# Designing a nanobody against a Thalassotalea nuclear transport factor 2 family protein

Target sequence: MRVLRSFFIAFTLLTLSLQANAEAEFPPSFQPVIDIFSGLSDGDKDKVKNSVTDDFILLEQGEVWDLEITLSIVKGPIPRTNGFNIISSDIRDDLALYNYWTQSKIGEGDNPSVITWLESVVVVKTDQGWKLQQFHSTKVPPEKVPADLKVIEAR

Starting nanobody, numbered sequentially along the chain: QVQLQESGGGLVQAGGSLRLSCAASGIIVSEAEVAWYRQTPGKQRERIAIIHEDGIIRYVDSVKGRFTISRDDAKNTMYLQMNSLIPEDTAVYYCNLILFRPFYIDEFWGRGTQVTVSS

Predicted structure:
């Protein structure tokens, strides 16, 4: 009886640790998405630059931005958190496609602005790891955000 | 070319009312987070009312119950109804619109309109 309790406790702690790591972890090819948003939140131009390919292209609201334009808008730190919910993915040896929700909370205090996007990305594997090659974003009107949308915050 | 034009300011006696308007061009008001700010000489600009992106409305305590922010999407215009005015409400009032983008905030300001409340 005591040995079974000790095994149950150790087994439970191990399974909880494995489950927490699996649930909190995004696939490695998604990390550049997390990093570019973290870099924007922190005002870290190097983190943004290291998250993308040299031929990176951003598409949003009728605009086309290359890397130079994208870096030009990186400012100092802003109070912003970002969460993600992967809708679908196609992960290959050196290419990954993702469709996902992003939800950001912007501003200090108890009344942040809550903004939701639907996003699609192309991620490529380089000698220096996975990098974003293409990013497309559409802002979601608040009335179209699913009431049960759950995002996982990540940095 | 985004332009914001405030109107409706002026001189009013204490206890009176004014309605400020902010007509927008080059931006769709219903797609933006909209706010009113005010500034007295020597002080920083203060946000007094906001309609957040999700439609939630907030006021600072000093104007709560007296001021009402609204918008008319058909006219692409936002408003501030100001009732029970007191001399402390004397300030330049600015409209403010924010478009949120994945990577940055696109923020616009009007030129301001003077409100003067006489005792």

All structures and binding effects here are computed predictions, not measurements.

## Step 1: H52R, E53W, Y104K

In the binder's CDR2, H52 grazes target N111 and S113, while E53 meets target I115 and forms a salt bridge with K139. In CDR3, Y104 touches target W65 and I73.

All told, this variant is predicted to bind more strongly and becomes the parent sequence. R52 hydrogen-bonds to target N111 and the P112 backbone, W53 covers I115, K139 and P142, and K104 retains W65. Longer reach and broader packing may outweigh the lost salt bridge.

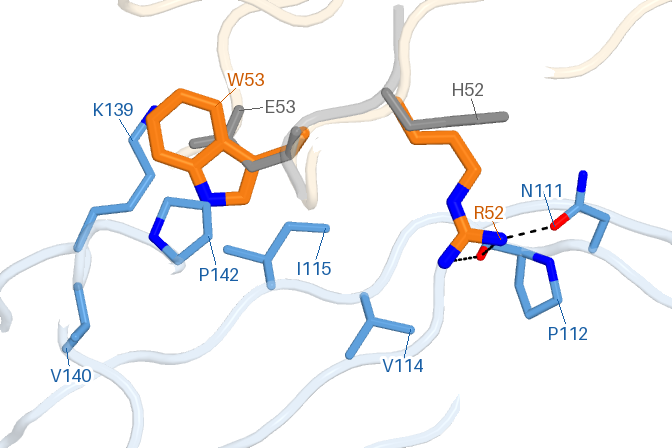
Binder swaps E53W and H52R near target N111, I115 and K139, with old side chains gray, new ones orange and target residues blue. Throughout, dashed lines are the polar contacts of just the one model drawn; only those that persist from model to model count as bonds in the text.

## Step 2: L99Y, F100I

In CDR3, L99 brushes target K139, and F100 rests against I106, S113, I115 and W117.

With these swaps in place, the binder is expected to bind worse. Y99 hydrogen-bonds to target Q61, but I100 no longer reaches I106 or S113, suggesting that this surface needs the broad ring.

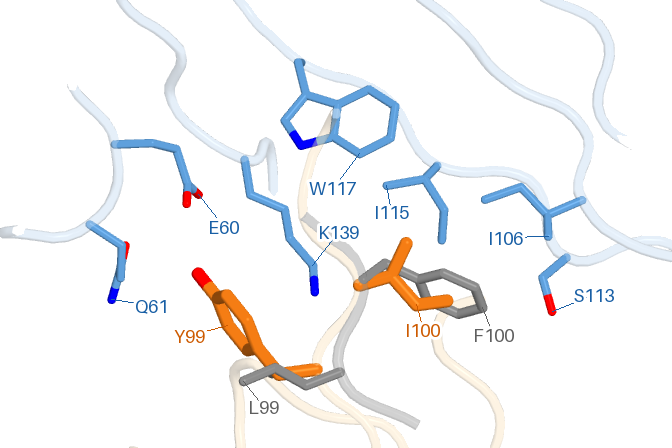
F100I and L99Y near target Q61, I106 and I115.

## Step 3: R101K, P102G, F103Y

Further along CDR3, R101 forms salt bridges with target E60 and E63, and P102 contacts E60, W117 and S137. F103 fills a hydrophobic pocket lined by target I36, F37, L40, L58 and F135.

Predicted affinity turns out far lower. The binder cannot be placed reliably, so contacts offer no explanation. Glycine may loosen the loop, or the pocket may disfavor a hydroxyl.

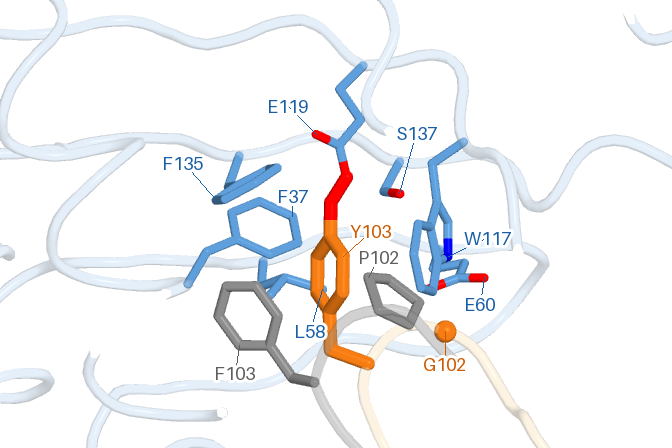
F103Y and P102G near target F37, L58 and W117.

## Step 4: E31D, F103M

E31, in CDR1, makes a backbone hydrogen bond to target K139, and F103 occupies the pocket.

The prediction shows essentially no departure from the parent sequence, which stays. D31 keeps the backbone bond, and M103 touches much the same lining, adding target W65. The pocket apparently does not require an aromatic ring.

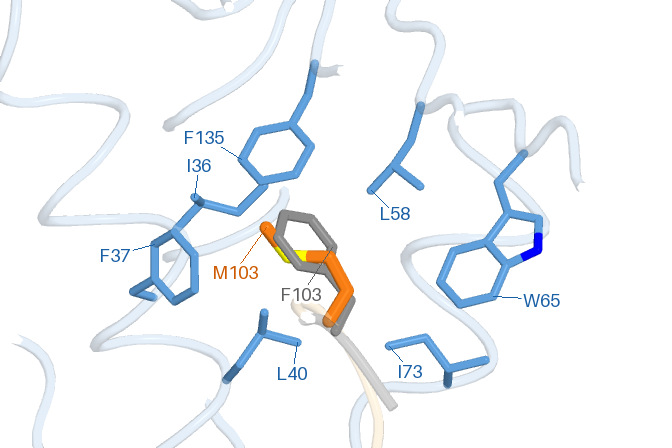
F103M among target I36, F37, L40 and F135.

## Step 5: R101Y, P102A

R101 pairs with target E60 and E63, while P102 lies against W117 and its backbone bonds to R80.

All told, this variant is predicted to bind more strongly and is carried forward. Y101 lies along target E60 and Q61. A102 nestles against F37, W117 and F135 and adds a backbone bond to E60, probably because alanine has the amide hydrogen that proline lacks. Binder F100 also gains a backbone bond to target Q61.

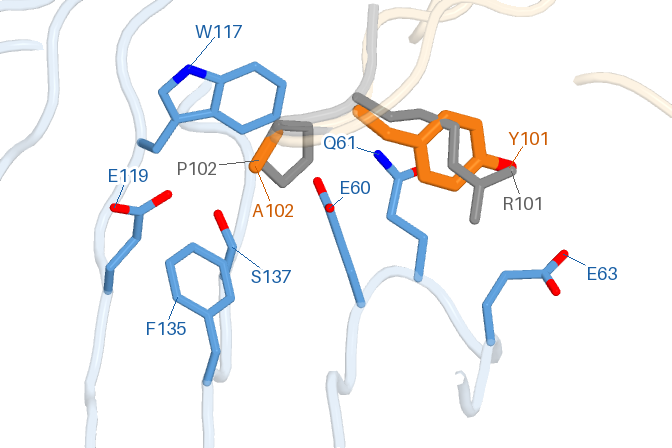
P102A and R101Y near target E60, Q61 and W117.

## Step 6: A102G, F103T

A102 touches target F37, W117 and F135, and F103 fills the adjoining pocket.

With both swaps, the binder is expected to bind far worse. No dependable binding mode emerges. Glycine removes a packing methyl group, and threonine is probably too short and polar for the pocket.

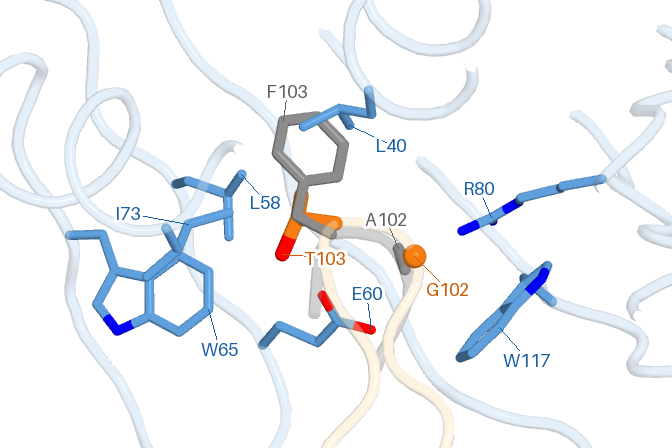
F103T and A102G near target L40, L58 and W117.

## Step 7: L99H, Y101R, A102G

L99 skims target K139, Y101 contacts E60 and Q61, and A102 sits among the target's aromatics.

Computed affinity falls sharply, although H99 hydrogen-bonds to target K139 and R101 pairs with E63. G102 keeps its backbone bonds but loses its packing, and binder F103 loses target F37. The missing methyl may matter, though it is not tested alone.

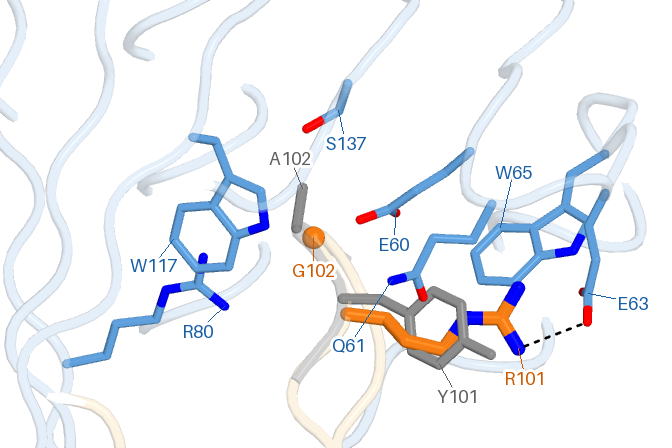
A102G and Y101R near target E60, E63 and W117.

## Step 8: Y101A, I105F

Y101 lies along target E60 and Q61, and I105, also in CDR3, touches target I106.

The prediction is a decline from the parent sequence. F105 adds target I78, but A101 makes only glancing contact, and binder F100 loses its bond to Q61. Alanine likely leaves too much surface uncovered.

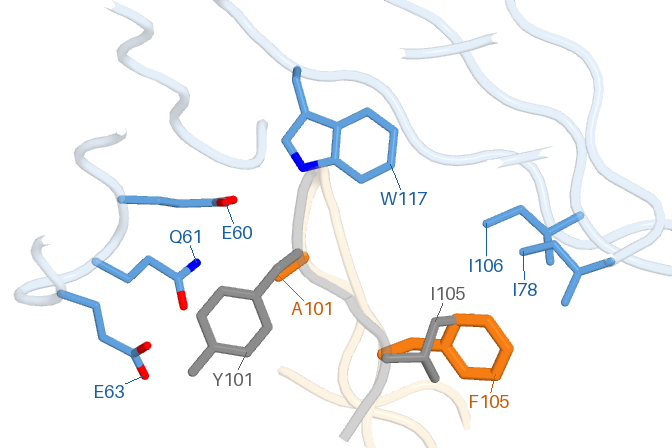
Y101A and I105F near target E60, I78 and I106.

## Step 9: W53E, Y101R

W53 covers target I115, K139 and P142, while Y101 meets E60 and Q61.

All told, this return to starting residues is predicted to bind more weakly. Salt bridges to target K139 and E63 reappear, but the P142 contact and binder F100's bond to Q61 disappear. Exposed charge pairs, which compete with water, may be worth less here than aromatic packing.

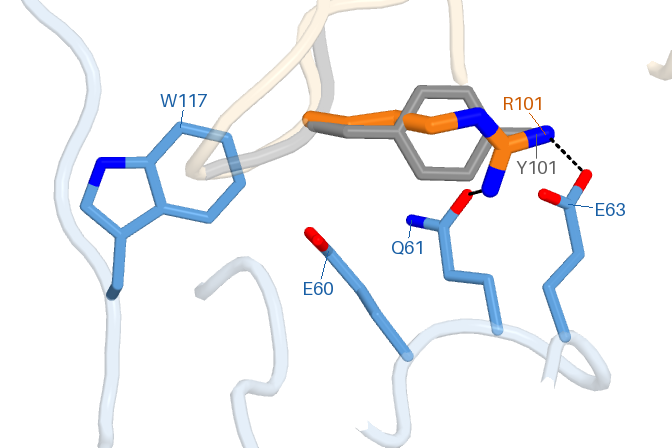
Y101R near target E60, Q61 and E63.

## Step 10: R52A, A102W

In this parent sequence, R52 only grazes target N111, P112 and S113, while A102 touches F37, W117 and F135.

With these swaps, the binder is expected to bind much worse. A52 makes no lasting contact. W102 reaches target E119 and S137, but binder F103 loses F37 and F135, suggesting that tryptophan crowds its neighbor.

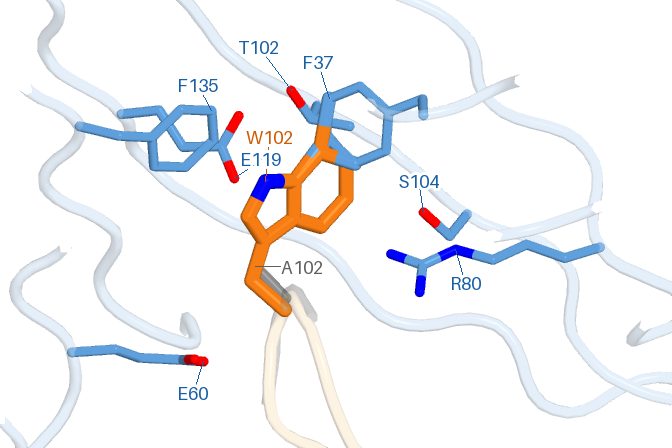
A102W near target F37, E119 and F135.

## Step 11: R58F, A102G, F103W

R58, in CDR2, hydrogen-bonds to target N111, while A102 and F103 both contact F37 and F135.

Predicted affinity turns out far lower. F58 touches target N111 without the bond, G102 keeps only backbone bonds, and W103 misses F37 and L40. Tryptophan may fit poorly, but glycine at 102 confounds that reading.

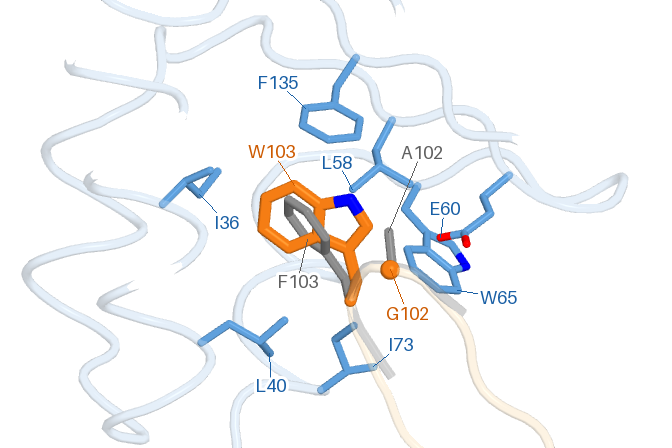
F103W and A102G near target L40, L58 and F135.

## Step 12: E33A, R52T

E33, in CDR1, hydrogen-bonds to target S113, and R52 skims the same region.

The prediction is a steep decline from the parent sequence. A33 loses contact, and T52 only brushes target S113. Both seem too short to serve this polar patch, though so few lost contacts hardly explain the size of the drop.

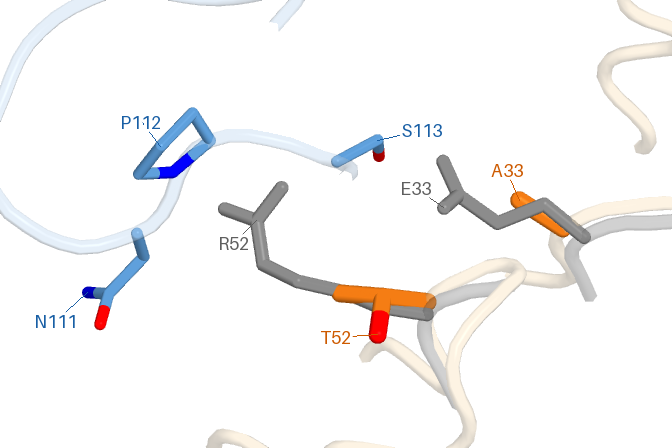
R52T and E33A near target N111, P112 and S113.

## Step 13: I56T, F103L

I56, in CDR2, has no persistent target contact, while F103 sits in the pocket.

All told, this variant is predicted to bind more strongly and becomes the parent sequence. T56 also stays clear of the target. L103 keeps most of the pocket lining, trading target T70 for W65. Leucine may fit more comfortably, but methionine made the same contacts, so these do not explain the gain.

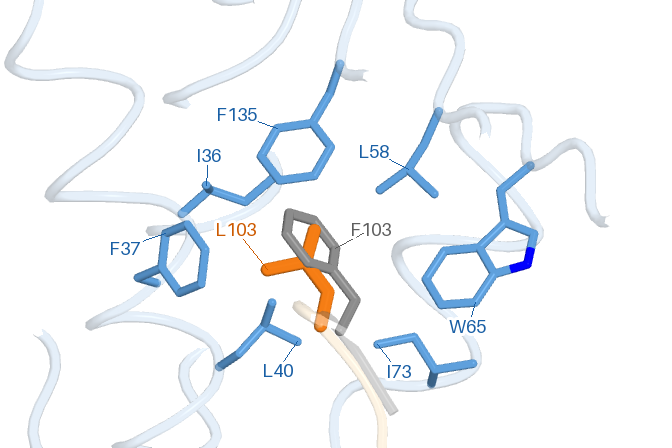
F103L among target F37, L40, W65 and F135.

## Step 14: Y101Q, I105Y

Y101 now spans target E60, Q61 and E63, hydrogen-bonding to E63, while I105 touches I106.

With these swaps, the binder is expected to bind worse. Q101 retains only target E60, and Y105 leaves I106 to graze I78. Reduced packing at either position could be responsible.

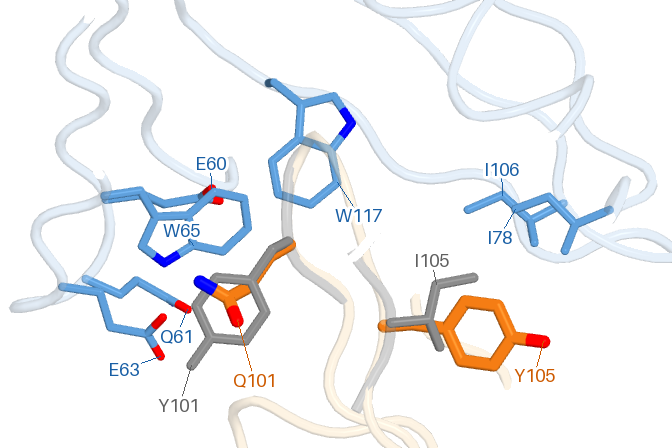
Y101Q and I105Y near target E60, E63 and I106.

## Step 15: R58S, F100D

R58 leans on target N111. F100 covers target I106, S113 and I115, with backbone bonds to Q61 and K139.

Computed affinity turns out much lower. S58 loses contact, and D100 pairs with target K139 but abandons I106 and S113. Binder E31, E33 and R52 lose hydrogen bonds too. A carboxylate probably suits this largely nonpolar surface poorly.

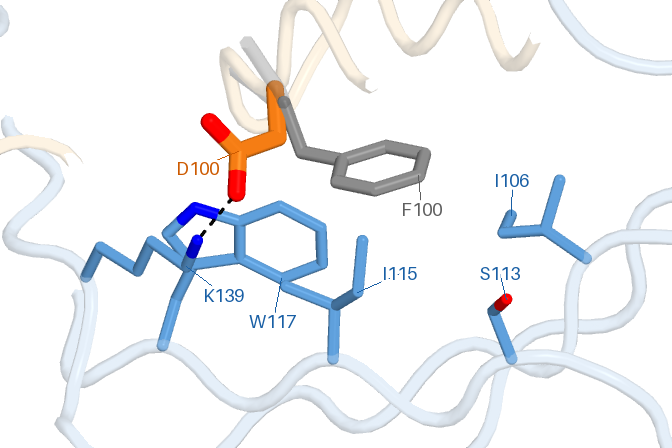
F100D near target I106, I115 and K139.

## Step 16: R52F, F100S

R52 now hydrogen-bonds to target S113 and the N111 backbone, beside the surface that F100 covers.

The prediction is a large decline from the parent sequence. The binder shifts, with F52 meeting target P142 and S100 bonding to K139. Binder E31 and E33 lose their hydrogen bonds, and W53 leaves target I115. The replaced side chains likely help hold the binder in register.

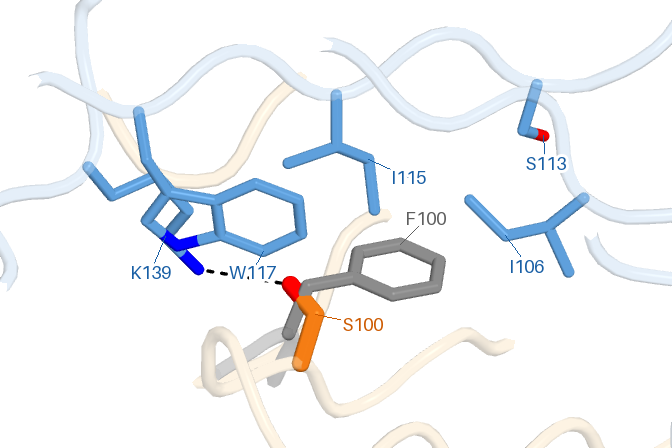
F100S near target I106, S113 and K139.

## Step 17: E33R, L99F

E33 bonds to target S113, and L99 lightly touches Q61 and K139.

All told, this variant is predicted to bind far more weakly. F99 rests against target Q61, but R33 finds no stable partner, and binder R52 loses its bond to S113. Reversing the charge may disrupt this polar network.

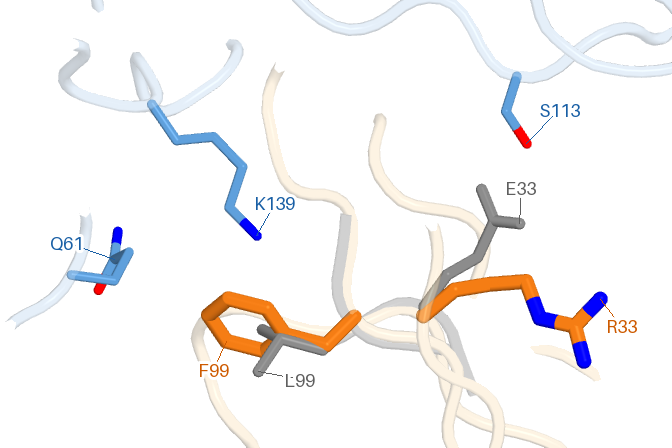
L99F and E33R near target Q61, S113 and K139.

## The resulting design

The best design comes from step 13 and carries H52R, E53W, I56T, R101Y, P102A, F103L and Y104K. It is predicted to bind far better than the start, with a confidently modelled interface.

Final sequence: QVQLQESGGGLVQAGGSLRLSCAASGIIVSEAEVAWYRQTPGKQRERIAIIRWDGTIRYVDSVKGRFTISRDDAKNTMYLQMNSLIPEDTAVYYCNLILFYALKIDEFWGRGTQVTVSS

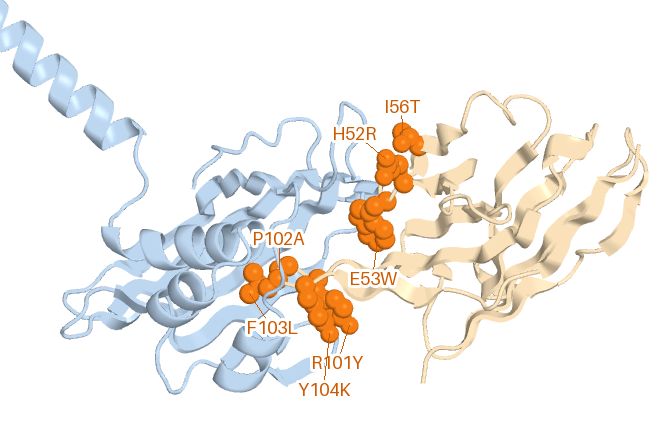
The final complex, with the target pale blue, the binder pale orange and side chains that differ from the start as orange spheres.

## What this target wants

The predictions favor an interface centered on CDR3, although swaps always come in groups, so individual preferences are inferences. Binder position 103 suits a hydrophobic side chain in the pocket around target F37, L40 and F135: leucine features in the best design, and phenylalanine and methionine also fit. Position 102 favors alanine, with its backbone bonded to target E60 and R80. F100 covers target I106 and I115, Y101 lies along E60, Q61 and E63, K104 pairs with E63, and I105 touches I106.

Outside CDR3, the predictions favor a broad aromatic at binder position 53, over target I115, K139 and P142, and long polar side chains, E33 and R52, near target N111 and S113.

They disfavor glycine or tryptophan at 102, smaller replacements for F100, loss of E33 or R52, and trading aromatic packing for salt bridges. Tyrosine, threonine and tryptophan at 103 also fare poorly, but appear only alongside G102.